The target is a bacterial ABM domain-containing protein, and the binder is a nanobody. The site spans a helical stretch of the target and the neighboring strands.

Target sequence: MAYTYVWEYLVAPDKVGLFQRGYGPSGEWAELFRRAPGYLRTELHRDLSNPLRFLTVDYWQSRGDWEAFRARFSSEFEELDARGEKLTTRETEIGRFELAE

Starting nanobody: DVQLVESGGGLVHPGGSLRLSCAASGRTDIVHSMGWFRQAPGKDREFVAAIRLSRGTTYYADSVQGRFTISRDNDKNSVYLQMNSLKPEDTAVYYCAASLTKTPSAKQGDYDYWGRGTQVTVSS

In silico complex, binder last:
Amino acid sequence: MAYTYVWEYLVAPDKVGLFQRGYGPSGEWAELFRRAPGYLRTELHRDLSNPLRFLTVDYWQSRGDWEAFRARFSSEFEELDARGEKLTTRETEIGRFELAE
Amino acid sequence: DVQLVESGGGLVHPGGSLRLSCAASGRTDIVHSMGWFRQAPGKDREFVAAIRLSRGTTYYADSVQGRFTISRDNDKNSVYLQMNSLKPEDTAVYYCAASLTKTPSAKQGDYDYWGRGTQVTVSS
Repeated sequence: MAYTYVWEYLVAPDKVGLFQRGYGPSGEWAELFRRAPGYLRTELHRDLSNPLRFLTVDYWQSRGDWEAFRARFSSEFEELDARGEKLTTRETEIGRFELAE
Repeated sequence: DVQLVESGGGLVHPGGSLRLSCAASGRTDIVHSMGWFRQAPGKDREFVAAIRLSRGTTYYADSVQGRFTISRDNDKNSVYLQMNSLKPEDTAVYYCAASLTKTPSAKQGDYDYWGRGTQVTVSS
């Protein structure tokens, strides 16, 4: 089952450019994810009503592939997460999804 | 879904110490931050401390800064509040709270799950 999760970010006003570069489909997060089997892609979406609000959507071939990534790349994940938290004022998990059709 | 159970409350003299614990169970994988709030009789619930579970980043109310320490043990799905130099004005029911938001927050509305509370009484 294809597996997807969505995160919401409120970004510090002076960090929007850095955030978009790091969290977009060609950024540092996507580069890390591409090192793992089963990664498909990342999308970055900006709220049309609030230019500081973004959603990331990450796509994996399976939840198992995502769990294997998290186990194998734990240190690299935590390093990027620590740097990314300096760019944001709020980070919220919206949900975890499987392909319905 | 997520259950939170506080413990460690009690009666203590001014200047004393207590350590509160909050154990989370159920869907703990969706909990990204936890915190403590307190409510004295006749008062609104107020923020005490919060912690980002992934890294341990903390945030404190001004009234407890330097006296209270929030910490976590992710293996036990638990957070703790070490309360030192207790004062009579610290007397309250202390509530544990958990959030889907990683960023520690002083806002009650940012918390999705709440415990039933534990009484702390500081009196001579």

Numbering is sequential along each chain, with no antibody scheme. All structures and effects on binding come from computational prediction, and none has been measured.

The target presents E78, D81, A82 and E85 on the helical side, and W7, R90, E91, T92, E93 and R96 on the strands. At the start, the binder's CDR2 faces the acidic helix, CDR3 runs along target R90 to E93, and CDR1 meets target W7, E93 and R96. Each variant is built on the incumbent, the best design so far, and compared with it.

## Variant 1: R55N

Put simply, R55N is predicted to make the binder stick more tightly. In CDR2, R55 forms salt bridges with target E78, D81 and E85. The shorter asparagine gives these up, but rests against E78, D81 and A82 and hydrogen bonds to D81. Binder S54 also gains a hydrogen bond to D81, and binder R72 a salt bridge with E78, suggesting that the whole region fits better. This becomes the incumbent.

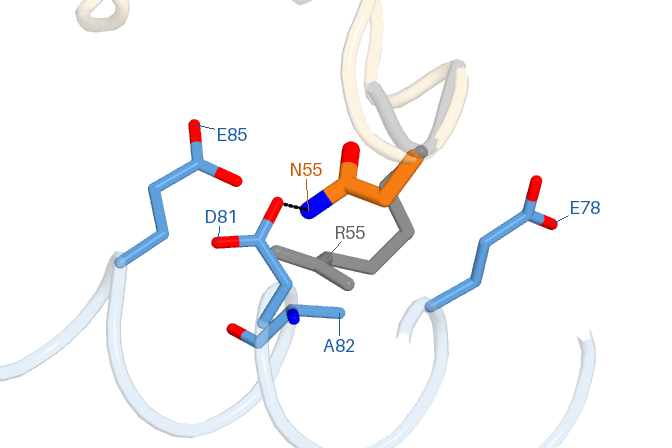
R55N beside target E78, D81, A82 and E85, with the old binder laid onto the new pose, the old side chain gray, the new one orange and target residues blue. The close-ups each come from a single predicted structure, whose polar contacts are dashed; a bond that most other predictions lack is treated as absent in the text.

## Variant 2: H32W

Predicted binding deteriorates sharply after H32W. In CDR1, H32 lies against target W7 and E93 and hydrogen bonds to E93. With tryptophan the binder cannot be placed reliably, so a poor fit of the larger ring is only an inference. H32 stays.

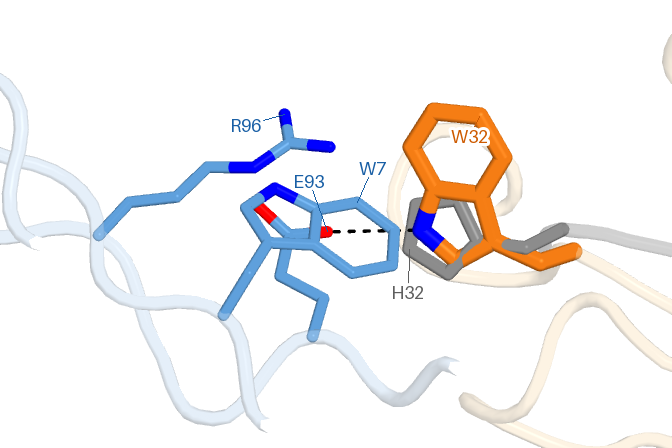
H32W beside target W7, E93 and R96.

## Variant 3: K102R

Swapped into the incumbent, K102R impairs modelled binding. In CDR3, K102 lies against target W7 and E91 and forms a salt bridge with D81. Arginine keeps that bridge and adds one to E91, but binder S54 and N55 lose their hydrogen bonds to D81. The broader charged group may disturb how CDR2 meets this shared partner. The incumbent is unchanged.

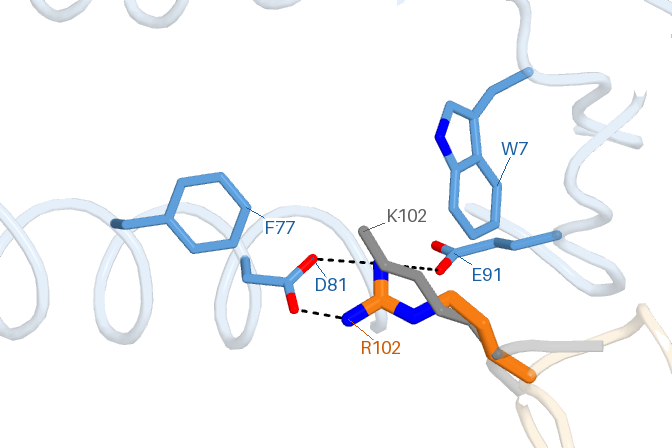
K102R beside target W7, F77, D81 and E91.

## Variant 4: N55L/K102R

N55L/K102R is expected to make the binder hold the target more tightly. Leucine loses the asparagine's hydrogen bond to target D81 but lies along E78, D81, A82 and E85. Binder R102 bridges to D81 and E91, and this time binder S54 keeps its hydrogen bond.

Only N55L separates this design from variant 3, so leucine is the better partner for R102. It plausibly covers the helix's nonpolar atoms without competing for the charge on D81. Both mutations are carried forward.

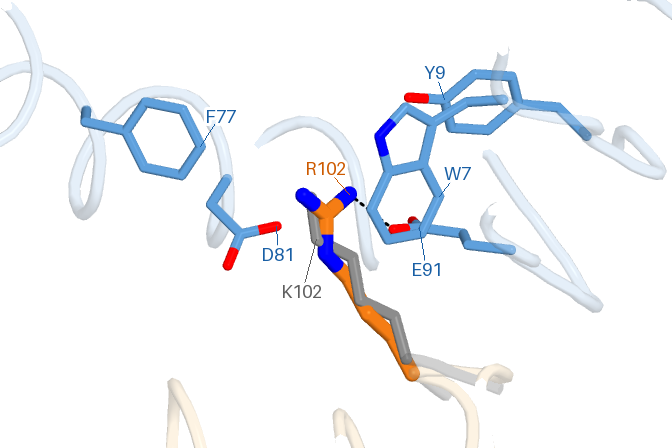
K102R beside target W7, Y9, F77, D81 and E91.

## Variant 5: H32V/R102K

Computed binding falls steeply after H32V/R102K, and no dependable pose emerges. Valine cannot reproduce the hydrogen bond from binder H32 to target E93, and lysine lacks the forked tip with which R102 spans target D81 and E91. Earlier designs tolerate lysine, which casts suspicion on valine, but the mutations are not separated. Neither is kept.

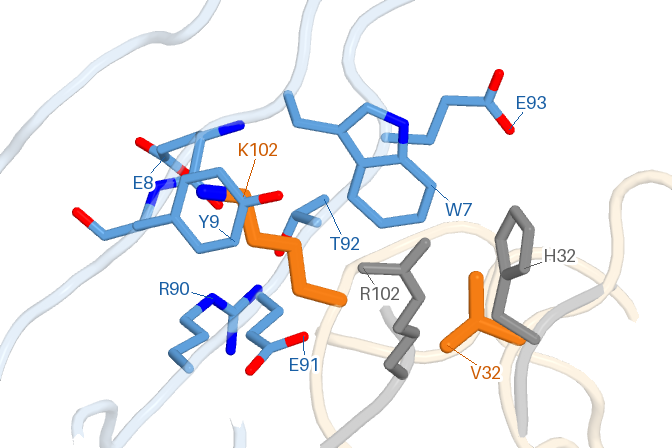
H32V/R102K laid onto the earlier design's pose, near target W7, Y9, E91 and E93.

## Variant 6: R102F

Placed in the incumbent, R102F severely impairs predicted binding. Phenylalanine could in principle stack with target W7, but cannot replace the arginine's salt bridges to D81 and E91. The complex is too uncertain to read new contacts, though lost charge is a likely cause. R102 stays.

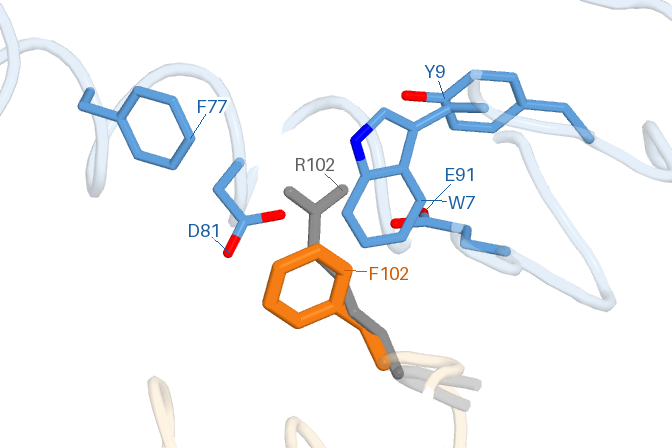
R102F laid onto the earlier design's pose, near target W7, Y9, F77, D81 and E91.

## Variant 7: H32W

H32W, now alongside L55 and R102, is predicted to make the binder stick far less tightly. This time there is a pose to inspect: like histidine, tryptophan touches target W7 and hydrogen bonds to E93, and it also leans on E93. These contacts do not explain the loss. The incumbent keeps H32.

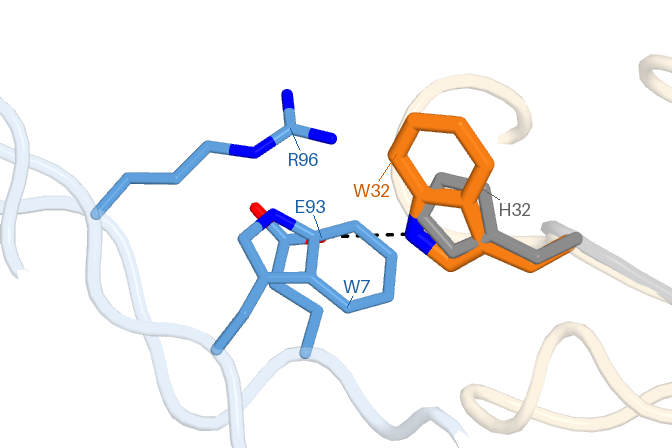
H32W with target W7, E93 and R96.

## Variant 8: I30G/L55M

Modelled binding deteriorates greatly after I30G/L55M, leaving the binder's position unresolved. In CDR1, I30 only grazes target E93 and R96, while binder L55 sits against the helix. Glycine may loosen CDR1, or the longer, more flexible methionine may fit the helix poorly. The blame cannot be assigned, and both are dropped.

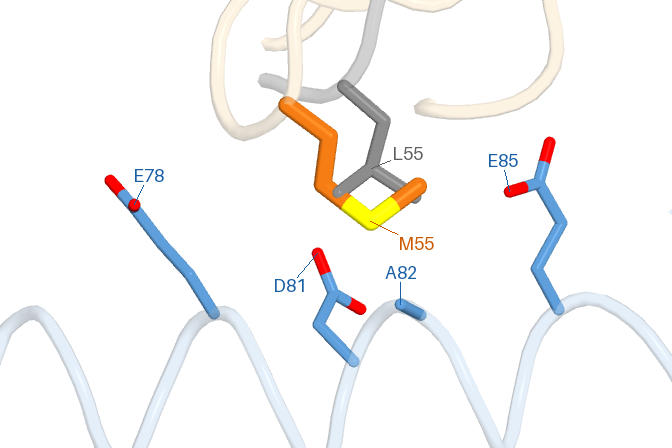
L55M beside target E78, D81, A82 and E85.

## Variant 9: R52S/L55V

Introducing R52S/L55V strongly weakens predicted binding, with no trustworthy pose. In CDR2, R52 forms salt bridges with target D81, E85 and E91, which a short, neutral serine cannot do. Valine also has less reach toward the helix than leucine. Either mutation could contribute, and the incumbent stands.

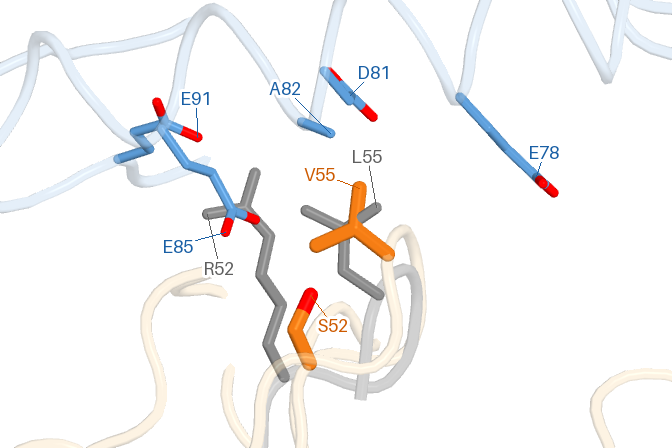
R52S/L55V beside target E78, D81, A82, E85 and E91.

## Variant 10: T101S

Put simply, T101S makes the binder stick more tightly in the prediction. In CDR3, T101 hydrogen bonds to target T92. Serine instead bonds to the backbone of E91 and nestles against R90 and T92, while binder D110 gains packing against R90. Removing the methyl group while keeping the hydroxyl may let the loop settle closer to the strand. This becomes the incumbent.

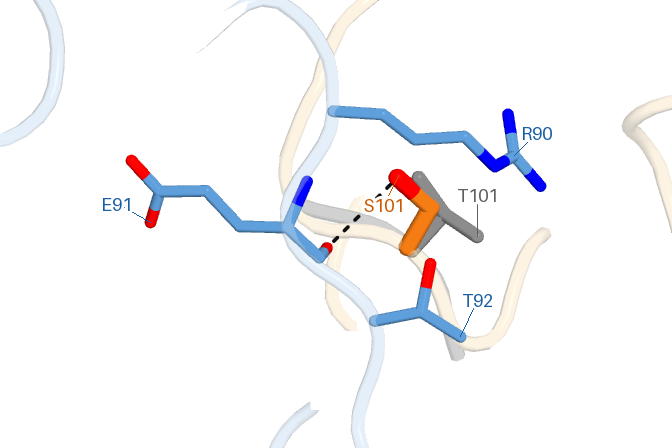
T101S beside target R90, E91 and T92.

## Variant 11: R102H

Predicted binding drops sharply after R102H. Histidine preserves the contact with target W7 and the backbone pairing with E91, and makes a further hydrogen bond to E91. However, the salt bridges to D81 and E91 disappear, as does the bond from binder S54 to D81. A shorter, mostly neutral side chain seems a poor match for these acids. R102 stays.

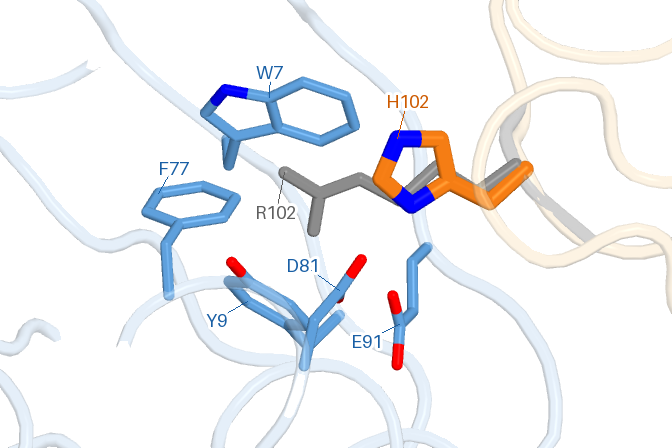
R102H beside target W7, Y9, F77, D81 and E91.

## Variant 12: R52Q/R102P

Swapped into the incumbent, R52Q/R102P badly impairs computed binding, and no convincing complex results. The pair removes the arginines that bridge to target D81 and E91. Proline also lacks a backbone NH, which may upset the pairing of binder position 102 with E91. Their separate effects are unknown, and neither is kept.

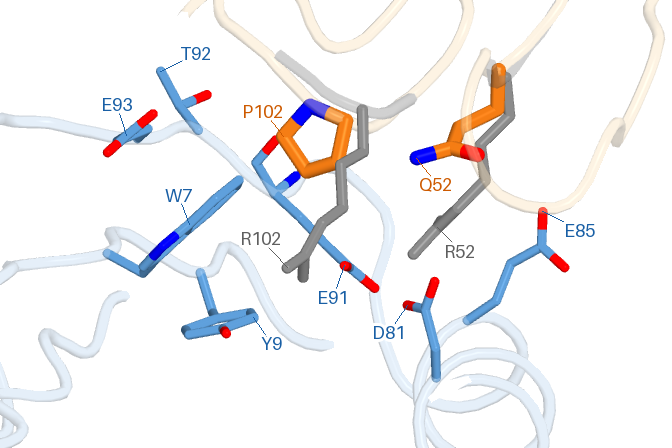
R52Q/R102P laid onto the earlier design's pose, near target W7, D81, E85 and E91.

## Variant 13: L55E

L55E is expected to make the binder stick much less tightly. Where leucine rests on target D81, A82 and E85, glutamate brings a negative charge close to E85. Binder S54 and T57 also lose their hydrogen bonds to the helix, consistent with repulsion unsettling CDR2. L55 stays.

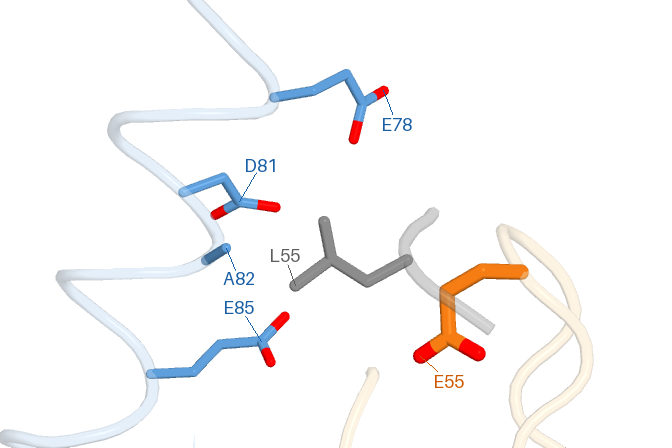
L55E beside target E78, D81, A82 and E85.

## Variant 14: S101L

Modelled binding deteriorates greatly after S101L. Leucine still touches target R90, but loses the serine's contact with T92 and its hydrogen bond to the E91 backbone. Binder D110 also loses its packing against R90. Taken with the threonine comparison, this suggests a need for both small size and a hydroxyl. S101 is retained.

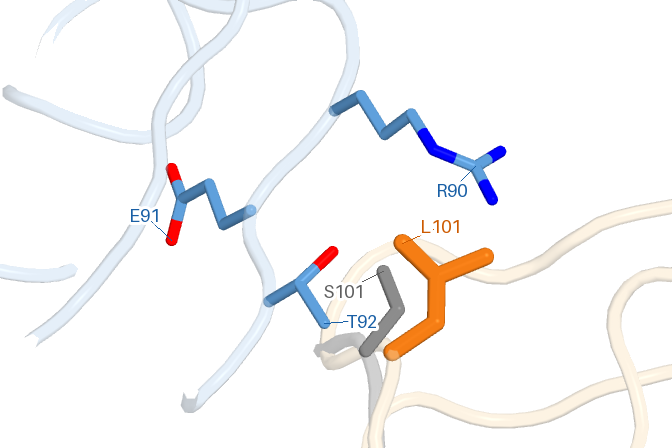
S101L beside target R90, E91 and T92.

## Variant 15: L55Y

Placed in the incumbent, L55Y severely weakens predicted binding. Tyrosine touches target E78 and hydrogen bonds to D81, but gives up the leucine's fit against D81, A82 and E85. Salt bridges from binder R52 to target E91 and from binder D29 to target R63 also vanish, so the large ring may shift the binder as a whole. The incumbent is unchanged.

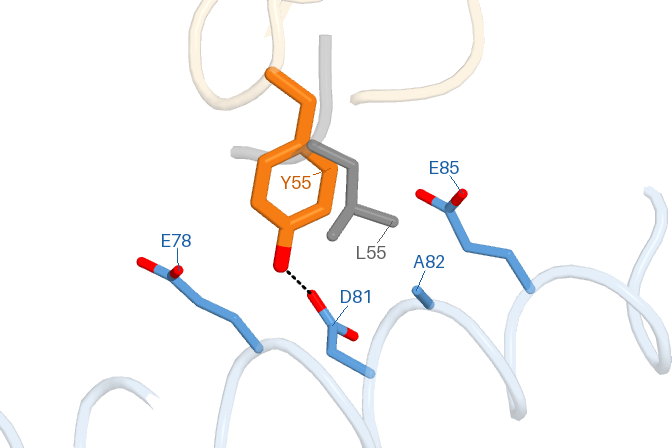
L55Y beside target E78, D81, A82 and E85.

## Variant 16: R52Y

Computed binding falls steeply after R52Y, and the binder finds no reliable position. Tyrosine cannot supply the arginine's salt bridges to target D81, E85 and E91. As a lone mutation, it supports the importance of R52 more directly than the paired serine and glutamine mutations do, with charge the likely reason. R52 stays.

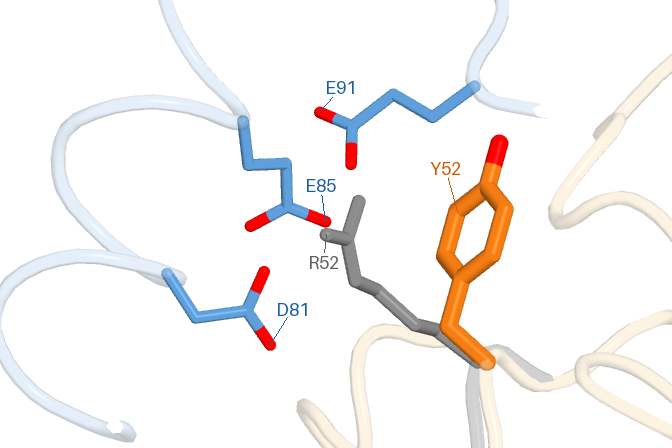
R52Y laid onto the earlier design's pose, near target D81, E85 and E91.

## The resulting design

The best design is variant 10, which carries R55L/T101S/K102R relative to the start and is predicted to bind far better.

Final sequence: DVQLVESGGGLVHPGGSLRLSCAASGRTDIVHSMGWFRQAPGKDREFVAAIRLSLGTTYYADSVQGRFTISRDNDKNSVYLQMNSLKPEDTAVYYCAASLSRTPSAKQGDYDYWGRGTQVTVSS

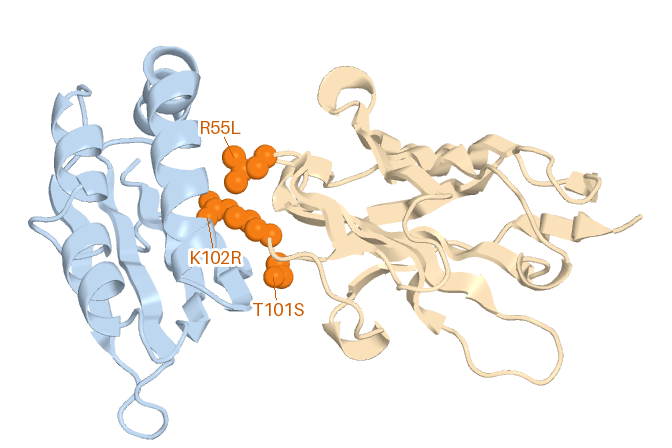
The whole final complex, with the target pale blue, the binder pale orange and the side chains that differ from the start as orange spheres.

## What the target wants

The predictions favor long, positive side chains at binder positions 52 and 102, facing the acidic cluster of target D81, E85 and E91. Arginine at 102 does better with leucine than with asparagine at binder position 55. Despite its acidic surroundings, that position is well served by a medium-sized nonpolar side chain lying over target A82.

Along the strands, the predictions favor a small hydroxyl side chain at binder 101, flanked by backbone pairing of binder L100 and R102 with target E93 and E91. They also favor keeping histidine at binder 32, against target W7 and E93. Binder D29 pairs with target R63 and R96, and binder D110 with target R90, although neither is varied.

The predictions argue against neutral replacements at binder 52 or 102, tryptophan at 32, glutamate or tyrosine at 55, and leucine at 101.